Fitting an antibody to a polar site on an immunity 53 family protein

How do you hold on to a surface that is well suited to water? This site, on an immunity 53 family protein from Chitinophagaceae, mixed acids and amides with a few aromatic rings, on helices and loops. A binder had to repay the cost of drying those polar groups.

The target sequence was: MISWIEQWFFENCDGYWEHENSISIQTSDNPGWIVEIDLSNTQLQDLSIPYSVIEISDRDWIGYSVVNKKFTGVGDIFKLEKIIELFKTLVDKYTGFQ

The starting antibody Fv was: VH: EVQLQQSGPELVKPGASVKMSCKASGYSFTSAPMHWVKQKPGQGLEWIGYIIPYYGTTKYNEKFKGKATLTSDKSSSTAYMELSSLTSEDSAVYYCARGNHFRYWGQGTLVTVSA VL: DIVMTQSPATLSVTPGDRVSLSCRASQSIYKRLHWYRQKSHESPRLLIKYANIRISGIPSRFSGSGSGSDFTLSINSVEPEDVGVYYCQNSYQTPRTFGSGTKLEIK

Folding the sequences together gives this model.
Amino acid sequence: MISWIEQWFFENCDGYWEHENSISIQTSDNPGWIVEIDLSNTQLQDLSIPYSVIEISDRDWIGYSVVNKKFTGVGDIFKLEKIIELFKTLVDKYTGFQ
Amino acid sequence: EVQLQQSGPELVKPGASVKMSCKASGYSFTSAPMHWVKQKPGQGLEWIGYIIPYYGTTKYNEKFKGKATLTSDKSSSTAYMELSSLTSEDSAVYYCARGNHFRYWGQGTLVTVSA
Amino acid sequence: DIVMTQSPATLSVTPGDRVSLSCRASQSIYKRLHWYRQKSHESPRLLIKYANIRISGIPSRFSGSGSGSDFTLSINSVEPEDVGVYYCQNSYQTPRTFGSGTKLEIK
Repeated sequence: MISWIEQWFFENCDGYWEHENSISIQTSDNPGWIVEIDLSNTQLQDLSIPYSVIEISDRDWIGYSVVNKKFTGVGDIFKLEKIIELFKTLVDKYTGFQ
Repeated sequence: EVQLQQSGPELVKPGASVKMSCKASGYSFTSAPMHWVKQKPGQGLEWIGYIIPYYGTTKYNEKFKGKATLTSDKSSSTAYMELSSLTSEDSAVYYCARGNHFRYWGQGTLVTVSA
Repeated sequence: DIVMTQSPATLSVTPGDRVSLSCRASQSIYKRLHWYRQKSHESPRLLIKYANIRISGIPSRFSGSGSGSDFTLSINSVEPEDVGVYYCQNSYQTPRTFGSGTKLEIK
């Protein structure tokens, strides 16, 4: 997953975009993770997906949205890689990136 | 603002080599790939390859393997292309272009191969 | 190699006309298609990336559409400064390939 997101970010680099667009990974109070990825001026910029979450328990949950040109993924402490995998699924589906 | 300044025109003989430069300013030189593009007079555009200055890695159009060599120098923020074994088919304007969408272009370097 | 086919080769128009330039790929390239304009004696300039994303500073009269293998660049009211050669480029596969261009000229 780390190599994949590096390649996705590289593919969008043009000498300008990378200075105005970011990827952030933060811990949350639940506890868990928040992953935010700017989609402005990418092939995904017009994608709109309302927030949804799959919650099996207080310790097993994952959610995401694509709103206002931003992917937001959230999940419990063991979901960081799964959140990035969700993003990869969206990119694969909508852009033909591999 | 990103600017790409290329070296001046070259008049060279067949069989020789030429090395041209593309100096970047305005943003970090290493953060995006540098592409090179050929345009013969009055003709279209042909992709040569790229270099990623941070890693020094290159990718070439198969047509230009053995003809073009791409290098870079981080300390001077300059990318280079060397063309070897020159023939009249190599007479063209050569552009450098920054980023995977060719957002920024140099002004071009004219290479004329003449006996 | 992916062949990019542009039509027409030359387009002669009157200022204010609405025009459409066609670009077709020999296989699906999704939206990994970019449009450039080259004015006489100048470097190419990126107008639109990913088929329909206009670059900052490009006038709103320029728009792009299409996905898969069939793409269009539209200029909804041509101005004299729009004269030049327009190229499309595939970025889906190596080697990156350009169309042969459409020359836009004023009558």

I'll label the binder's heavy and light chain residues HC and LC, numbered sequentially along each chain; unlabelled residues are the target's. Every structure and every change in binding came from computation, with nothing measured at the bench.

The first candidate had isoleucine in place of HC Tyr27, arginine in place of LC Tyr30, tryptophan in place of LC Arg32 and lysine in place of LC Tyr50. On this prediction, binding would be weaker. The tyrosines had rested against Gly15, Thr95 and Gln43, respectively, and the arginine had paired with Glu11. No reliable complex emerged, so the individual costs were unknown.

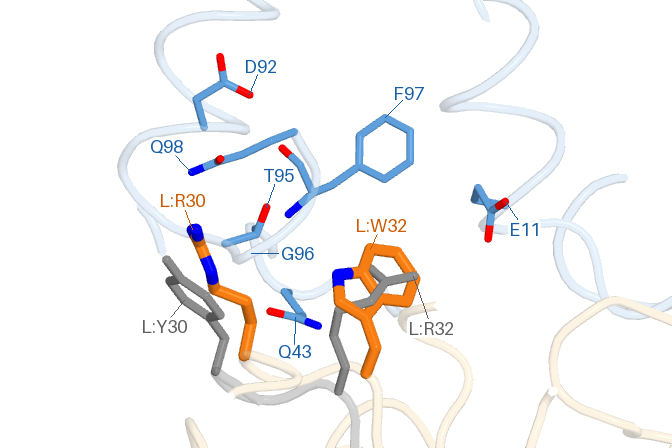
Arginine in place of LC Tyr30 and tryptophan in place of LC Arg32 near Glu11, Thr95 and Gly96, with old side chains gray, new ones orange and target residues blue. Throughout, dashed lines are the polar contacts of just the one model drawn; the text counts only contacts that most of the models share.

Next came threonine in place of HC Ser31, methionine in place of HC Asn100 and valine in place of LC Tyr50. This variant was predicted to bind less strongly than the working design, still the original. Its placement was uncertain, perhaps because methionine could not reproduce the asparagine's hydrogen bond to the Phe10 backbone, or valine reached less far toward Gln43.

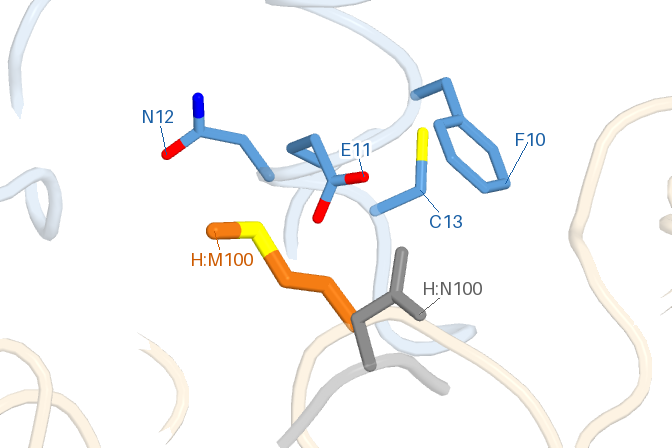
Methionine in place of HC Asn100, beside Phe10, Glu11 and Cys13.

Methionine in place of HC Asn100, now with threonine in place of HC Pro33 and tryptophan in place of HC Tyr104, disfavored predicted binding. The proline had lain against Phe10 and the tyrosine against Gly15 and Tyr16. The model again found no dependable arrangement, making the shared methionine a suspect.

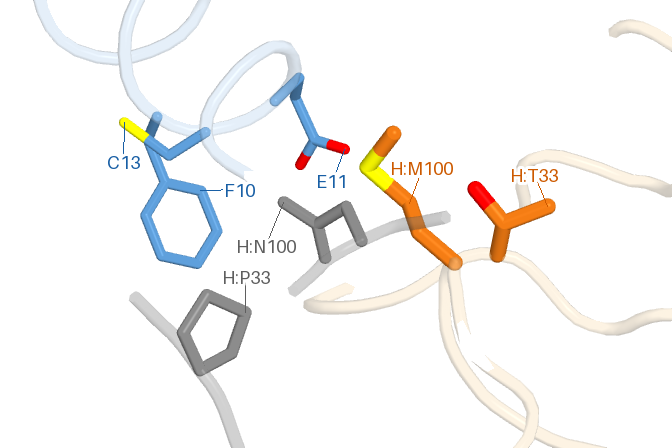
Methionine in place of HC Asn100 and threonine in place of HC Pro33, near Phe10 and Glu11.

Then came glutamine in place of HC Tyr55, alanine in place of HC Gly99 and tryptophan in place of LC Tyr50. By the calculation, these would make binding stronger, and they entered the working design. The alanine packed against Asp14, which glycine had only grazed, and the larger ring covered Thr42 as well as Gln43; the glutamine made no lasting contact. HC His101 and LC Arg32 gained hydrogen bonds to Asp14 and the Thr95 backbone, respectively, while HC Asn100 lost its bond to Phe10. A closer fit plausibly outweighed that loss.

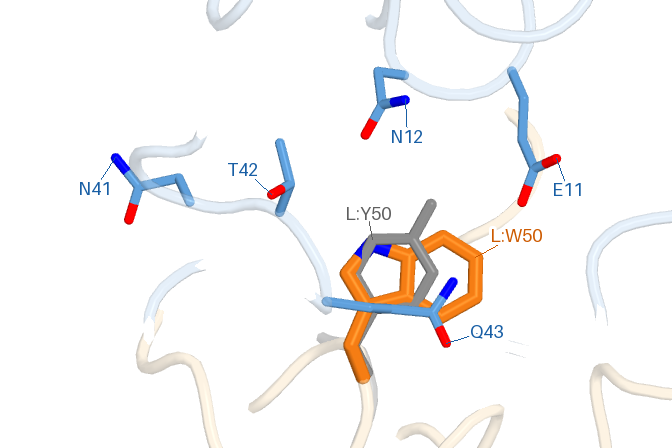
Tryptophan in place of LC Tyr50, near Thr42 and Gln43.

With phenylalanine in place of LC Tyr30 and leucine in place of LC Lys31, the modelled variant seemed to bind far less strongly. The tyrosine had covered Thr95 and Gly96, the lysine had brushed Gln43, and the new complex was unresolved. Stripping polar groups from this loop may have suited its polar neighbors poorly.

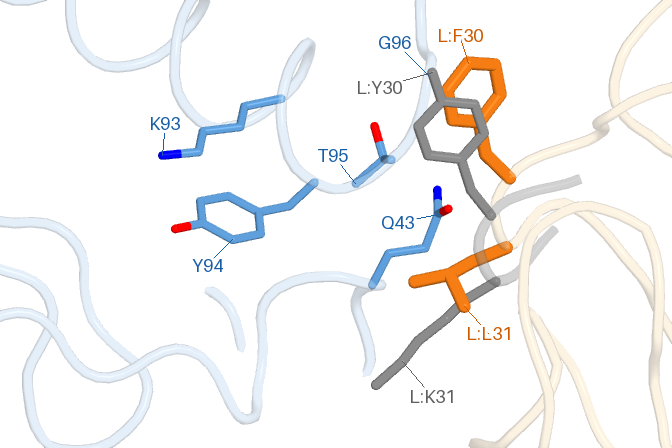
Phenylalanine in place of LC Tyr30 and leucine in place of LC Lys31, near Gln43, Thr95 and Gly96.

Glycine in place of HC Gln55, alanine in place of LC Tyr30 and tyrosine in place of LC Trp50 strongly disfavored computed binding. No trustworthy structure resulted, but both light chain mutations removed aromatic surface, probably thinning the cover over Thr42, Thr95 and Gly96.

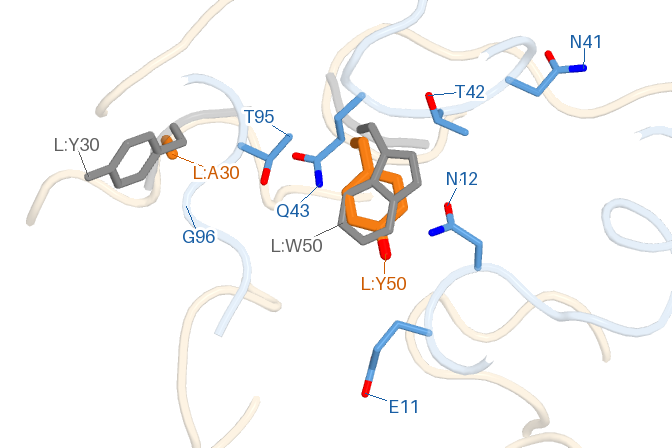
Tyrosine in place of LC Trp50 and alanine in place of LC Tyr30, near Thr42, Gln43 and Thr95.

The next candidate carried alanine in place of HC Ile52 and tyrosine in place of HC His101. The prediction was for stronger binding, and both were kept. Alanine gave up the packing on Phe10. Tyrosine preserved the histidine's hydrogen bond and packing with Asp14 and added a bond to the Asn12 backbone, perhaps through its longer reach. LC Arg32 also gained contact with Gln43, and LC Trp50 with Glu11.

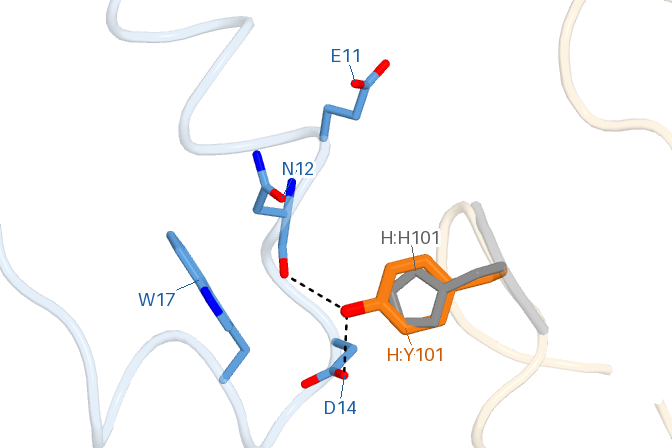
Tyrosine in place of HC His101, beside Asn12 and Asp14.

Isoleucine in place of HC Ala99 and phenylalanine in place of HC Arg103 gave a variant expected to bind much less strongly. Both old residues had touched Asp14, the arginine through a salt bridge. The model could not settle on a complex; presumably greasy bulk was a poor partner for that carboxylate.

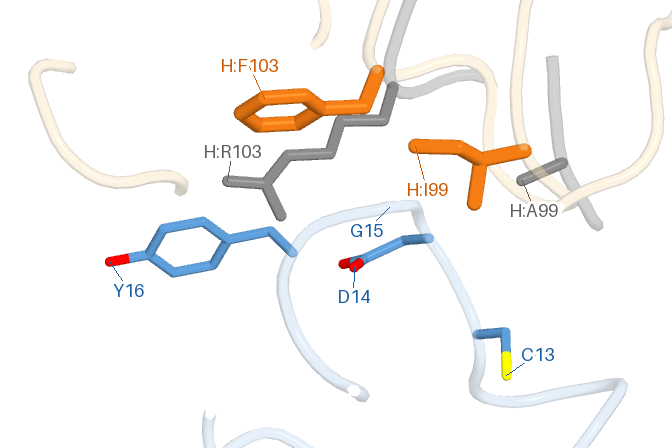
Phenylalanine in place of HC Arg103 and isoleucine in place of HC Ala99, near Asp14 and Tyr16.

Phenylalanine in place of HC Pro33 with asparagine in place of LC Trp50 heavily disfavored predicted binding, leaving the docking uncertain. The added ring may have crowded Phe10, and a small amide could hardly span Glu11, Thr42 and Gln43 as tryptophan had.

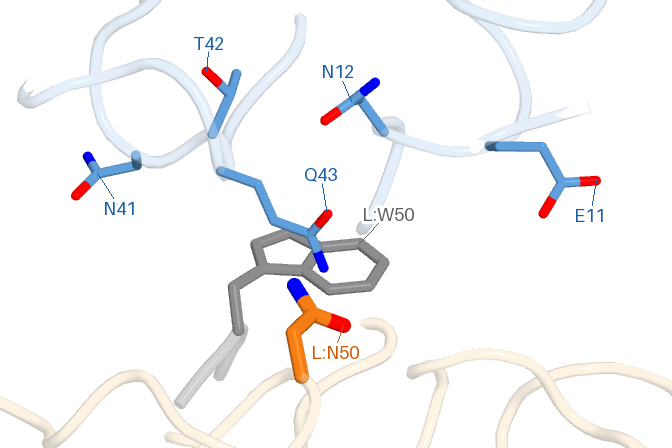
Asparagine in place of LC Trp50, near Glu11, Thr42 and Gln43.

Then there was serine in place of LC Arg32 with tyrosine in place of LC Trp50. On this prediction, binding would be far weaker, and no clear complex formed. The arginine had linked Glu11, Gln43, Thr95 and Phe97, a job for which serine, short and uncharged, looked ill equipped. Tyrosine had served in the starting design, so I suspect the serine more.

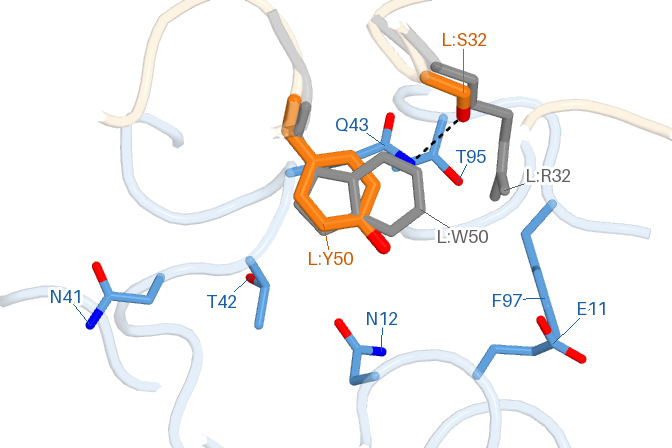
Serine in place of LC Arg32 and tyrosine in place of LC Trp50, near Glu11, Gln43 and Thr95.

With leucine in place of HC Arg98 and lysine in place of LC Arg54, the modelled variant seemed to bind more strongly, and it became the working design. Neither arginine had a persistent target contact by then, and of the replacements only leucine even brushed the target, at Asp14. HC Ser31 gained a hydrogen bond to Glu18, while LC Ser56 left Tyr16. These contacts did not readily explain the gain.

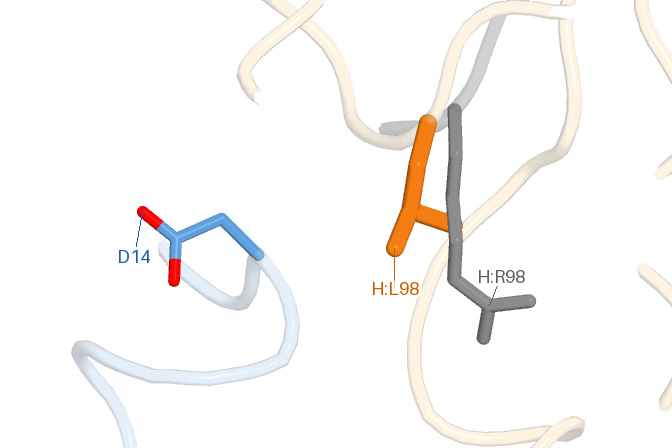
Leucine in place of HC Arg98, near Asp14.

Another candidate combined aspartate in place of HC Ala32, glutamate in place of LC Tyr30, glycine in place of LC Arg32 and arginine in place of LC Lys49. These sharply disfavored computed binding, with no credible placement. They removed the charge partner of Glu11, changed the residue bonding to the Asn41 backbone and brought acids toward an already acidic site, any of which could have hurt.

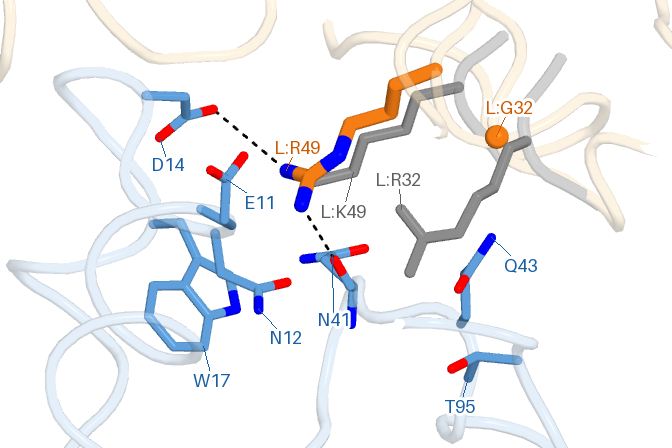
Arginine in place of LC Lys49 and glycine in place of LC Arg32, near Glu11, Asp14 and Asn41.

Next were leucine in place of HC Phe102, asparagine in place of LC Lys31, threonine in place of LC Ser91 and leucine in place of LC Pro95. Together they were predicted to make binding stronger, and all were carried forward. Only the asparagine engaged the target, packing and hydrogen bonding with Gln43, which lysine had merely skimmed. Amides can both donate and accept hydrogen bonds, so that pairing may have helped. LC Arg32 also bonded to Gln43 and LC Tyr30 reached Tyr94, although LC Trp50 and HC Asn100 lost contacts with Glu11.

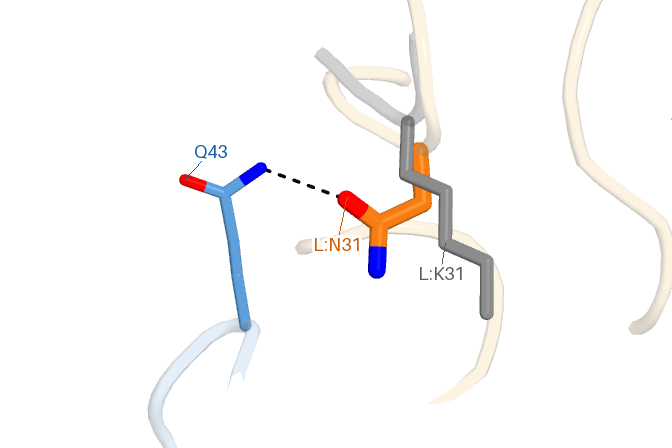
Asparagine in place of LC Lys31, beside Gln43.

With alanine in place of HC Ser28 and aspartate in place of HC Thr57, predicted binding was about as strong as the working design's, which stayed unchanged. Neither position held the target before or after.

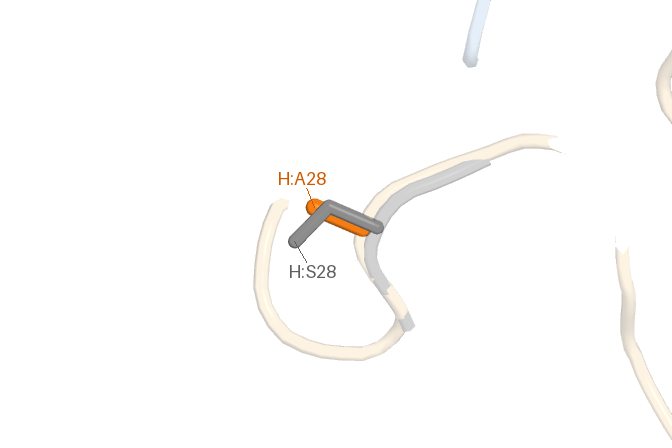
Alanine in place of HC Ser28, with no target residue close enough to draw.

Isoleucine in place of HC Pro33, tryptophan in place of HC Tyr101, lysine in place of LC Arg32 and leucine in place of LC Asn52 greatly disfavored modelled binding. The complex was poorly defined, so I can only infer why. Tryptophan lacked the hydroxyl available to bond near Asn12 and Asp14, and lysine kept the charge but lacked the broad guanidinium suited to linking Glu11, Gln43 and Thr95.

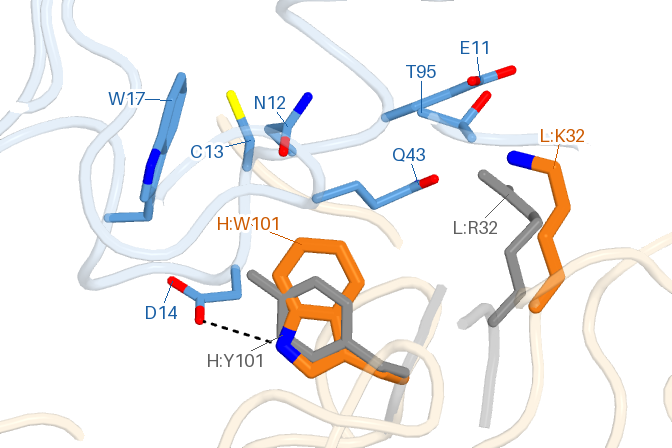
Tryptophan in place of HC Tyr101 and lysine in place of LC Arg32, near Glu11, Asn12, Asp14 and Gln43.

The best design overall was therefore the one that introduced LC Asn31. It had a confidently modelled interface and far better predicted binding than the start.

Its sequence was: VH: EVQLQQSGPELVKPGASVKMSCKASGYSFTSAPMHWVKQKPGQGLEWIGYIAPYQGTTKYNEKFKGKATLTSDKSSSTAYMELSSLTSEDSAVYYCALANYLRYWGQGTLVTVSA VL: DIVMTQSPATLSVTPGDRVSLSCRASQSIYNRLHWYRQKSHESPRLLIKWANIKISGIPSRFSGSGSGSDFTLSINSVEPEDVGVYYCQNTYQTLRTFGSGTKLEIK

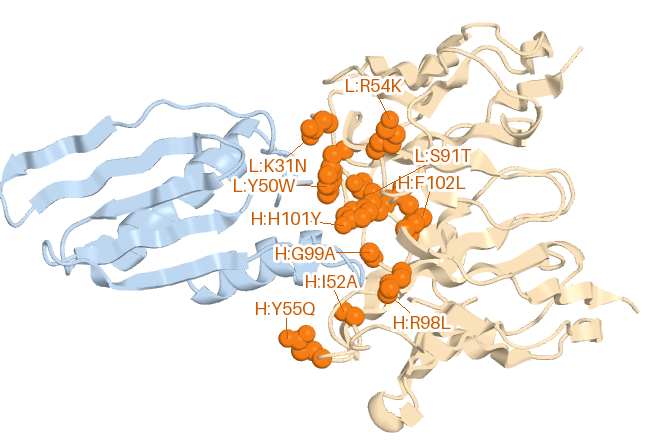
The final complex, with the target pale blue, the binder pale orange and side chains that differ from the start as orange spheres.

So what did this target want? The predictions favored an arginine for each of two acids: HC Arg103 for Asp14 and LC Arg32 for Glu11. Around Asp14 they favored small HC Ala99 and hydrogen-bonding HC Tyr101. Along Asn41 to Gln45, LC Lys49 and LC Asn31 supplied hydrogen bonds, and LC Trp50 and LC Ile53 supplied packing. LC Tyr30 covered Tyr94 to Gly96, while compact HC Pro33 met Phe10.

The predictions argued against replacing those arginines, shrinking the light chain's contacting rings, or putting greasy bulk beside Asp14. Because mutations always came in groups, these were preferences for combinations, with no single residue's contribution isolated.